# Nanobody substitutions against a Chitinophaga DUF2190 protein

The target is a DUF2190 family protein from Chitinophaga.

Target sequence: MNTLINKGKSIEVTAPSGGYTSGQPVLVGSLVGVSVNKYSQGDTAVIWLCGTHSLPKAAEAWNAGDKLYWDDTNKVFTKTATSNTFAGYAGAASLNTATTGTVILRQ

Starting nanobody, numbered sequentially along the chain: QVQLQESGGGSVQAGGSLTLSCAASGYTSSLFASGWFRQAPGKENEGVAAIWKFSGTTTYADSVKGRFTISRDNAKDTVYLRMNSLKPEDTAIYYCASFRGGDFSNPENAYWGQGTQVTVSS

Structure prediction before any mutation:
């Protein structure tokens, strides 16, 4: 019982130069989350590591249940694993023309 | 905050060309994609073209493929829609949009221009 700190649903980081906007995807090492609020540089930002979100999507079609990876270079979620960080799964199908898609963050 | 300013709309005869511009200002560094949408009188808003900022990938509605070209000048934070072989069916108010990640119900995640009228006469 004395080993539990919290449910592991979030992590705190110091917001970088330029800050964060609410819902912005954030890469913390190998963790992919979303900023829970707007933060200025130097703020202690809470990064949410779970949940289902509408997030930036690469120009590719998704099917529900596809594995998704965060592309920190192109700032989108993608089915392409190479050089990207596993983040979770597609929660719904979407067309290659959609700019956002449903992402279930589950790592 | 991001401000979008469209320009380049107007009237043209069928078969003519127009180029629309959408200049972004403010905090544009977190935007990942831009697009053009149009709304004709009595019709639903329709996506026309999109461009992904970092990969440069483009997509088009079937109705405009081969006639319209979307492009981006990253140094100017400006998106262009080159419209060739215009048809009367292309008559609409054209809106540019730019997207930041996160929930679309949050106004900080999607920004829209005021719109520019394009009228194509037969």
């Amino acid at each position: 019982m004395n080993t539990l700190i919290n449910k592991g649903k979030s992590i705190e980081v110091t917001a970088p130069s330029g800050g964060y906007t609410s819902g912005q995807p954030v890469l913390v090492g190998s963790l992919v989350g979303v900023s829970v609020n707007k933060y200025s540089q130097g703020d202690t930002a809470v990064i949410w590591l779970c949940g289902t979100h509408s997030l930036p999507k690469a120009a590719e079609a998704w099917n529900a249940g596809d594995k998704l990876y965060w592309d920190d270079t192109n700032k989108v979620f993608t089915k392409t694993a190479t050089s990207n960080t596993f983040a979770g799964y597609a929660g719904a199908a979407s067309l290659n023309t959609a700019t956002t898609g449903t992402v279930i963050l589950r790592q | 905050q991001v401000q979008l300013q469209e320009s380049g709309g107007g009237s043209v005869q069928a078969g003519g060309s127009l180029t629309l511009s959408c200049a972004a200002s403010g905090y544009t560094s977190s935007l990942f994609a831009s697009g053009w949408f149009r709304q004709a009188p009595g019709k639903e808003n329709e996506g026309v073209a999109a461009i992904w900022k970092f990969s440069g990938t483009t997509t088009y509605a079937d109705s405009v493929k081969g006639r319209f070209t979307i492009s981006r000048d990253n140094a100017k934070d400006t998106v262009y829609l080159r419209m060739n072989s215009l048809k009367p069916e292309d008559t609409a108010i054209y809106y540019c949009a730019s997207f930041r990640g996160g929930d679309f119900s949050n106004p900080e995640n999607a920004y829209w221009g005021q719109g520019t009228q394009v009228t194509v006469s037969s």

All complexes here are computer models, and the binding outcomes drawn from them are predicted rather than measured.

## Round 1: F32Y/W52F/S55G

Binder F32 in CDR1 rests on target P56, V76 and T99. In CDR2, W52 hydrogen-bonds to the target's K57 backbone and covers its A58, A59, A98 and T99, while binder S55 grazes target N74. How does F32Y/W52F/S55G fare?

Prediction: It ranks worse than the starting nanobody, which remains the working design. No reliable pose emerges. Phenylalanine lacks tryptophan's hydrogen-bond donor and broad ring, a plausible cost, but the three effects cannot be separated.

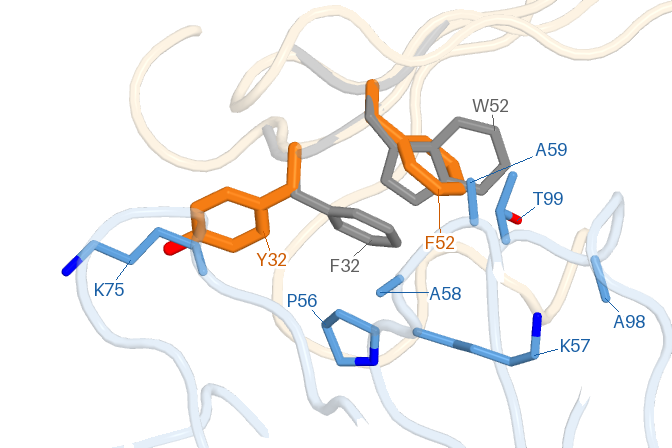
W52F and F32Y overlaid on the earlier pose near target P56, K57 and T99, with old side chains gray, new ones orange and target residues blue. The close-ups each come from a single predicted structure, whose polar contacts are dashed; a bond that most other predictions lack is treated as absent in the text.

## Round 2: A33H

The methyl group of binder A33, in CDR1, sits against target T99. What happens with A33H?

Prediction: The variant ranks worse and is set aside. Its placement is uncertain, but a site that accommodates alanine may lack room for a polar ring.

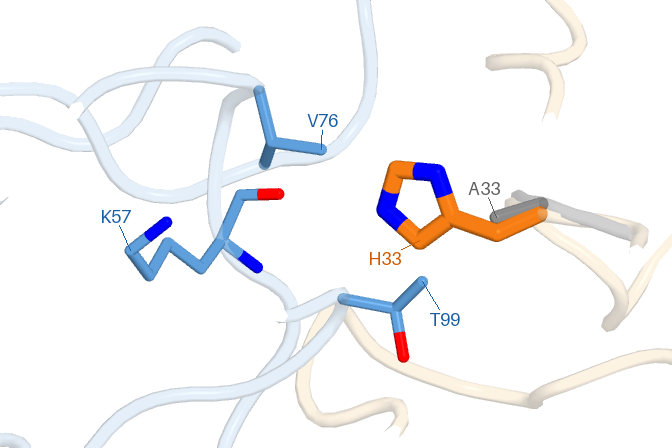
A33H laid onto the earlier pose, beside target K57, V76 and T99.

## Round 3: F32W/A33I/T59K

Binder F32 meets target P56, V76 and T99, binder A33 shares T99, and T59 in CDR2 touches target T97. What does F32W/A33I/T59K do?

Prediction: The combination ranks worse, with no dependable pose. All three side chains grow and one gains a charge, so crowding is possible, as with A33H, though no single substitution can be blamed.

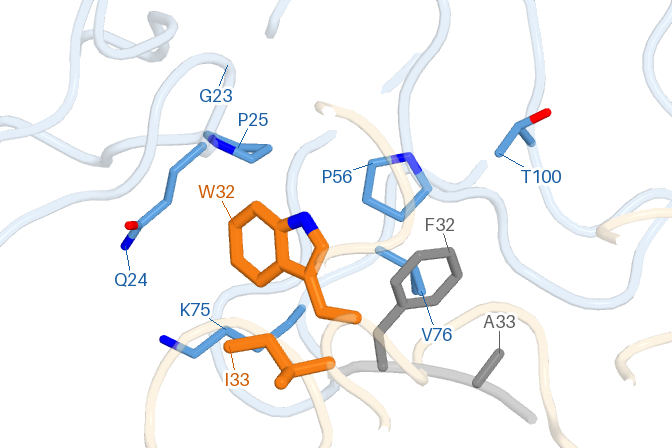
F32W and A33I with target P25, P56, V76 and T100.

## Round 4: F32I/D103W/F104L

In CDR3, D103 brushes target S54 and F104 leans on target T100. How does the design respond to F32I/D103W/F104L, which also replaces the binder ring facing target P56, V76 and T99?

Prediction: It ranks worse, so the working design stays. The new contacts are unresolved. Trading two flat rings for branched side chains may spoil the fit, as might the added bulk at 103.

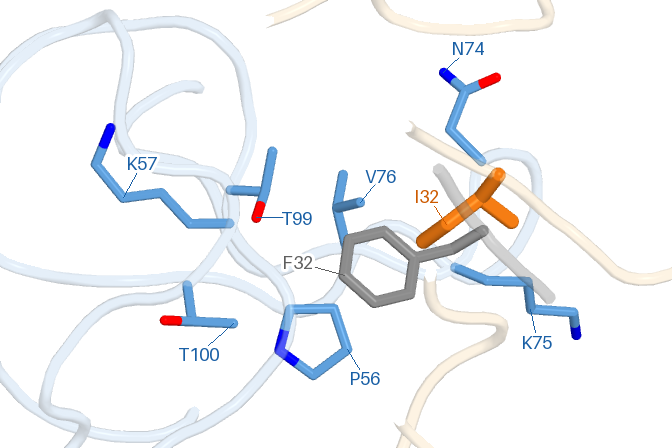
F32I among target P56, V76, T99 and T100.

## Round 5: G102R

G102 in the binder's CDR3 makes only faint contact with target G23, S54, L55 and P56. What follows from G102R?

Prediction: Arginine ranks worse and is dropped. The variant has no convincing placement, and the loop may depend on glycine's small size or backbone freedom.

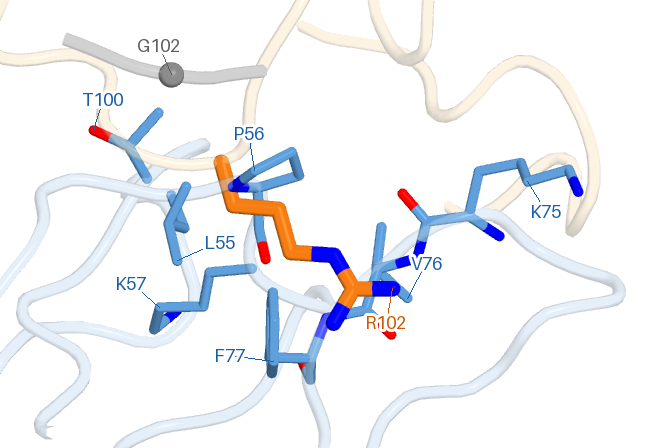
G102R superimposed on the earlier pose, near target L55, P56 and V76.

## Round 6: F54L

The ring of binder F54, in CDR2, lies against target N74 and K75. How does F54L compare?

Prediction: It ranks worse, leaving the starting sequence in place. Leucine stays hydrophobic but has a different shape, which may fit this patch less well. Without a trustworthy pose, the cause remains open.

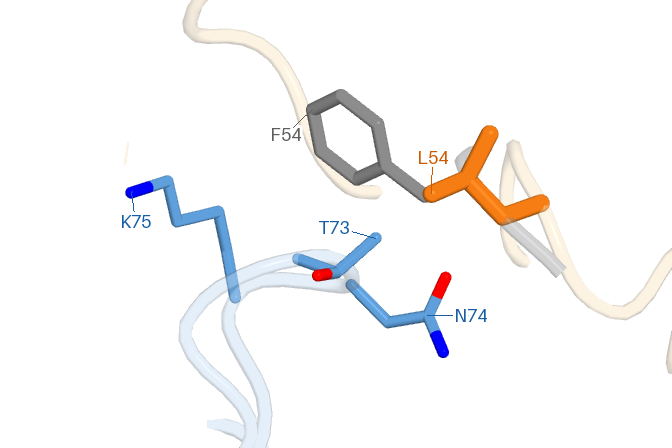
F54L beside target T73, N74 and K75.

## Round 7: W52K

Binder W52 spans target A58, A59, A98 and T99 and hydrogen-bonds to the K57 backbone. What is the effect of W52K?

Prediction: Lysine ranks worse and is not kept. The complex is uncertain, but a flexible, charged chain probably cannot replace a broad ring bridging two target loops. That reading also fits the smaller ring tried in round 1.

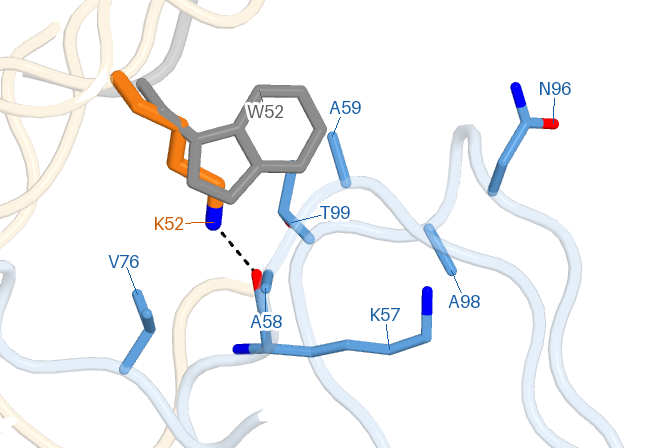
W52K with target K57, A58, A59, A98 and T99.

## Round 8: G101L

G101 in the binder's CDR3 only skims target G23 and P56. Where does G101L place the design?

Prediction: It ranks better and becomes the working design. L101 settles against target P56 and K75, and its backbone hydrogen-bonds to target T21. Binder Y27 loses its bond to the target's G18 backbone, and binder R100 leaves T21. Leucine likely covers enough nonpolar surface, on the proline ring and lysine stem, to outweigh those losses.

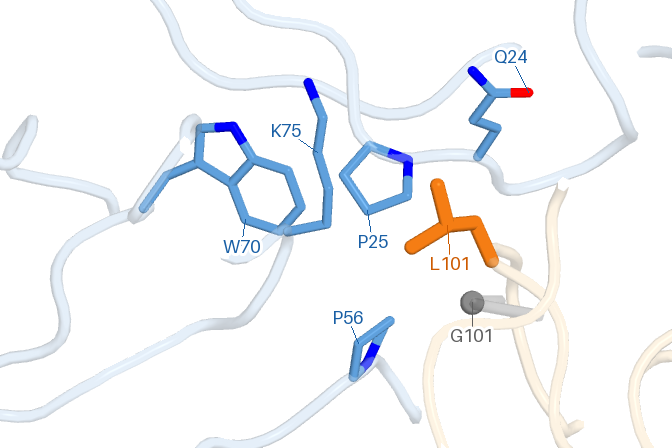
G101L near target Q24, P25, P56 and K75.

## Round 9: D103P

In the G101L design, binder D103 shares a backbone-to-backbone hydrogen bond with target G23. What comes of D103P?

Prediction: The variant ranks far worse and is discarded, with no credible pose. Proline has no backbone NH and restricts the chain's shape, and either feature could disrupt that pairing.

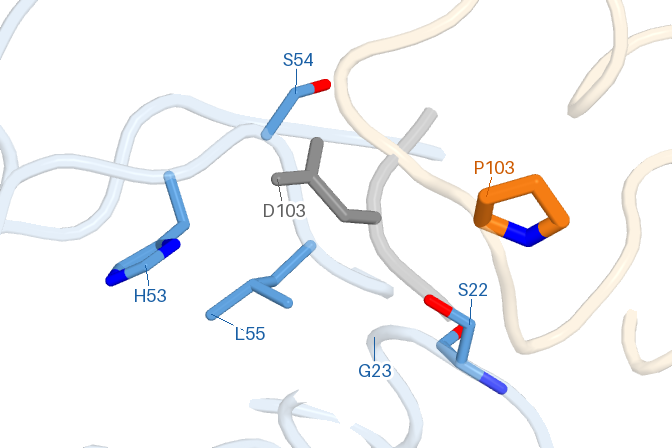
D103P alongside target S22, G23, H53 and S54.

## Round 10: F32L/G102Y/D103T

Binder F32 contacts target P56, V76 and T99. Binder G102 lightly touches the target stretches S22 to P25 and S54 to P56, and D103 bonds to the target's G23 backbone. How does F32L/G102Y/D103T rank?

Prediction: Far worse, so G101L remains the only substitution carried forward. No pose is well supported. A large residue at 102 is a reasonable suspect given G102R, although the other two substitutions may contribute.

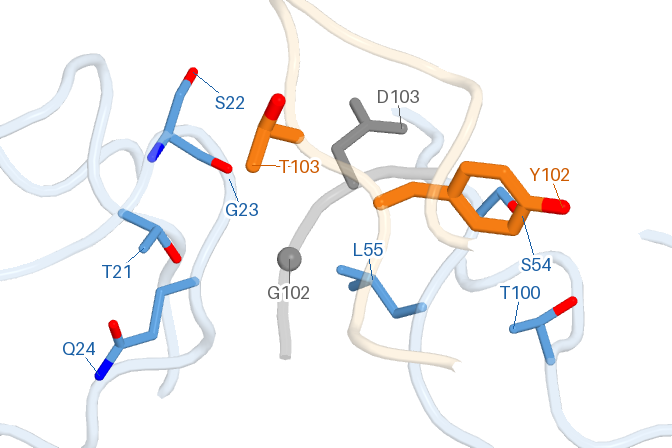
G102Y and D103T placed on the earlier pose, near target S22, G23 and S54.

## Round 11: F54I

Binder F54 still rests on target N74 and K75. What does F54I bring?

Prediction: Isoleucine ranks better, making G101L/F54I the working design. I54 keeps both partners, and the changes appear elsewhere. Binder T59 and the backbone of framework residue Y60 gain hydrogen bonds to target N96, while binder W52 gains packing against target K57 and loses A98. Binder F32 and L101 release target V76 and K75, respectively.

Isoleucine branches closer to the backbone than leucine and may let CDR2 seat differently. F54L was tried without G101L, however, so that comparison is imperfect.

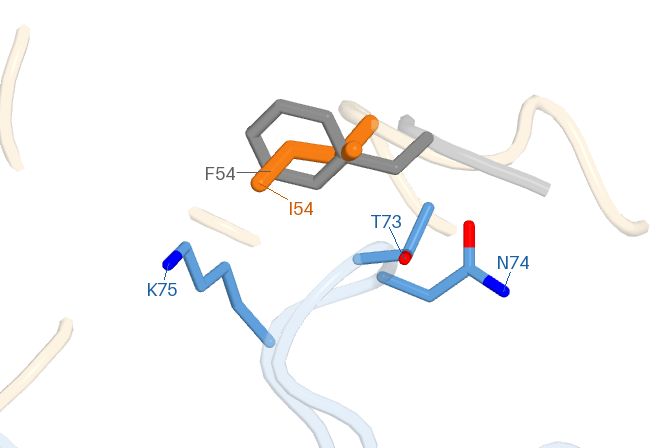
F54I facing target T73, N74 and K75.

## Round 12: I54V

Binder I54 now supplies the contact with target N74 and K75. What happens when I54V shortens it by one carbon?

Prediction: The design ranks far worse, and isoleucine stays. V54 merely grazes target T73 and N74, suggesting that similar branching is insufficient without the reach to meet K75.

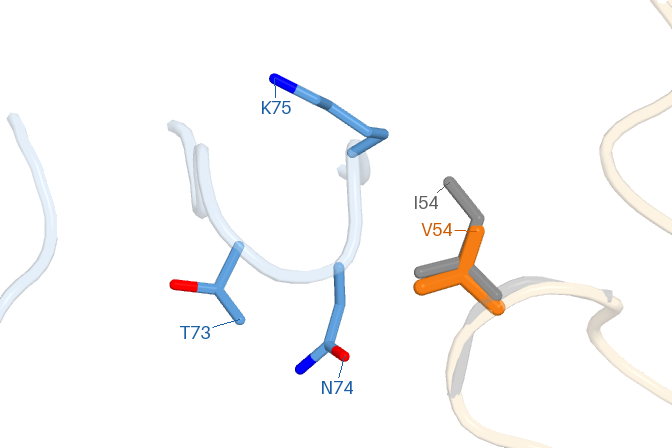
I54V next to target T73, N74 and K75.

## Round 13: I54Y

Starting again from binder I54 against target N74 and K75, how does I54Y perform?

Prediction: Tyrosine ranks far worse and is rejected. It retains both partners, but binder W52 no longer presses against target K57, and binder T59 loses target A59 and its hydrogen bond to N96. This partly reverses the gains of round 11, so an aromatic ring here may hinder the seating of the rest of CDR2.

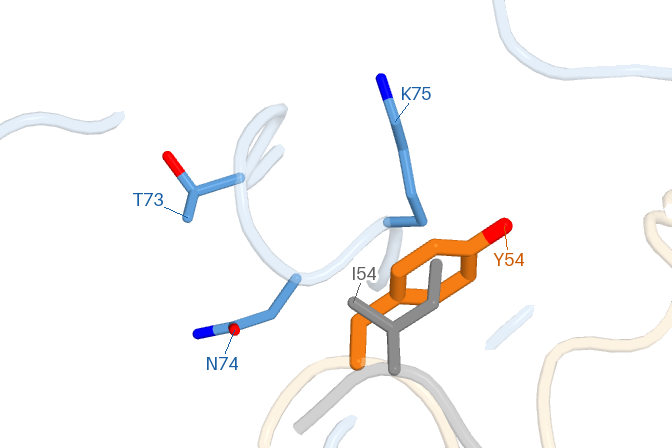
I54Y with target T73, N74 and K75.

## Round 14: F99N

F99 in the binder's CDR3 lies against target T99. What is the result of F99N?

Prediction: It ranks worse, so phenylalanine is retained. N99 forms a hydrogen bond to target T99, and binder T59 adds contact with target N96. The new bond apparently does not repay the lost ring, perhaps because polar groups must give up water to pair.

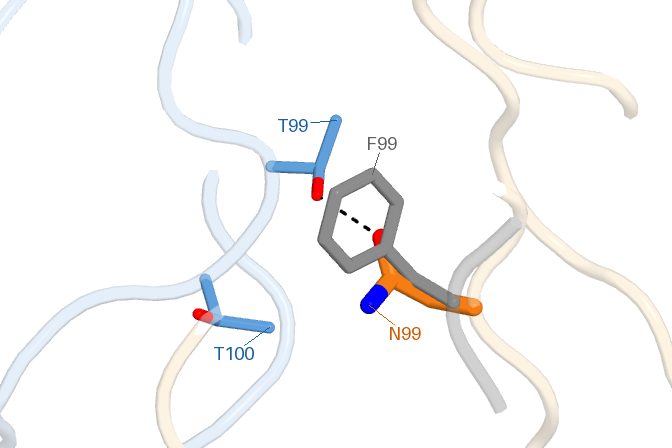
F99N beside target T99 and T100.

## Round 15: F32Y/D103Q/P107A

At this stage, binder F32 touches target P56, T99 and T100. In CDR3, the D103 backbone bonds to that of target S22, and P107 has no consistent partner. How does F32Y/D103Q/P107A fare?

Prediction: It ranks far better, and all three substitutions join the working design. Y32 stays against target P56 and T99 while hydrogen-bonding to the T99 backbone and to T100. Q103 rests on target S22, and A107 brushes target S54. New hydrogen bonds also link the binder's F104 backbone to target S22 and binder N109 to target T100.

Tyrosine plausibly suits this threonine-rich patch by keeping the ring and adding a hydroxyl, while the other changes may reshape CDR3. None is tested alone, and F32Y also appears in the combination that ranks worse in round 1, so the credit belongs to the set.

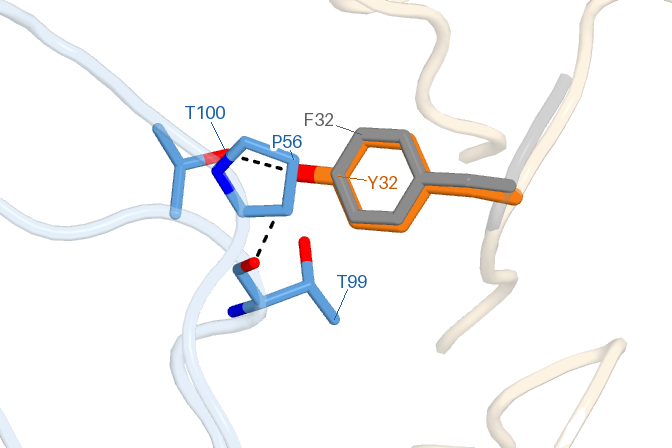
F32Y with target P56, T99 and T100.

## Round 16: N109F

N109 in the binder's CDR3 hydrogen-bonds to target T100. What does N109F change?

Prediction: The variant ranks far worse, and the working design stands. F109 finds no lasting target contact, and binder Y32 also loses its bond to T100. Binder S55 and L101 part from target N74 and Q24, respectively, although binder T59 adds contact with target N96. The small amide probably supports a polar network around T100 that phenylalanine cannot join.

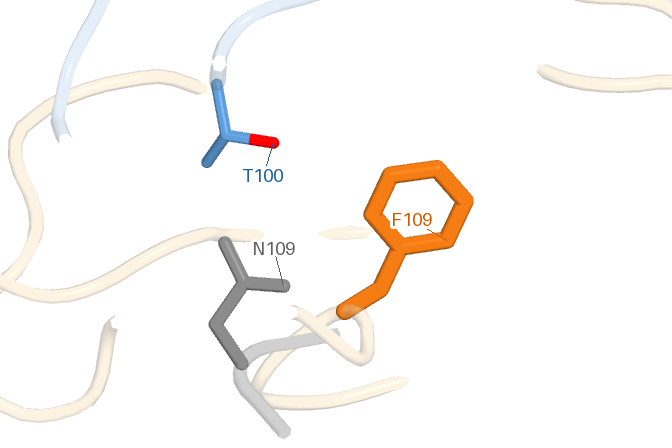
N109F and target T100.

## What this target wants from a binder

The best design carries F32Y/F54I/G101L/D103Q/P107A. It ranks far better than the start, and its interface is predicted with confidence.

Final sequence: QVQLQESGGGSVQAGGSLTLSCAASGYTSSLYASGWFRQAPGKENEGVAAIWKISGTTTYADSVKGRFTISRDNAKDTVYLRMNSLKPEDTAIYYCASFRLGQFSNAENAYWGQGTQVTVSS

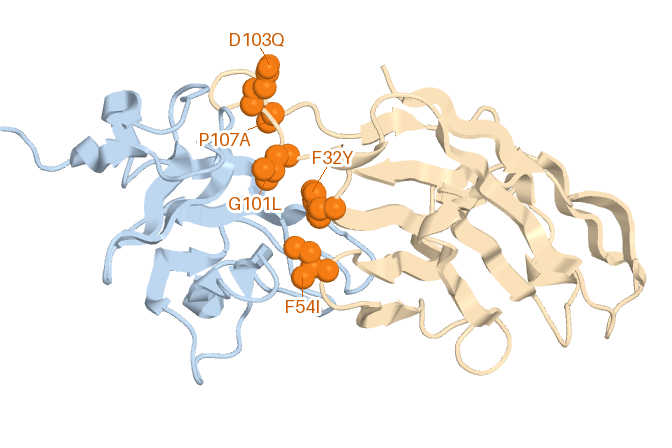
The whole final complex, with the target pale blue, the binder pale orange and side chains that differ from the start as orange spheres.

The predictions favor aromatic side chains around target T99, supplied by binder Y32, W52 and F99, with a small A33 alongside. They also favor hydrogen-bond partners nearby: binder Y32 and N109 for target T100, and binder T59 and the Y60 backbone for target N96. Against target N74 and K75, isoleucine is the preferred residue tried at binder position 54, apparently balancing reach and bulk.

In CDR3, the models favor hydrophobic leucine at 101, over target Q24, P25 and P56, followed by glycine at 102. Binder Q103 and the F104 backbone engage target S22, while F104 also lies against target V34, V36, W48 and H53.

For predicted binding, avoid bulky residues at binder positions 33 and 102, proline at 103, and leucine, valine or tyrosine at 54. The rankings also argue against trading the rings at 52 and 99 for polar chains, or the amide at 109 for a nonpolar ring.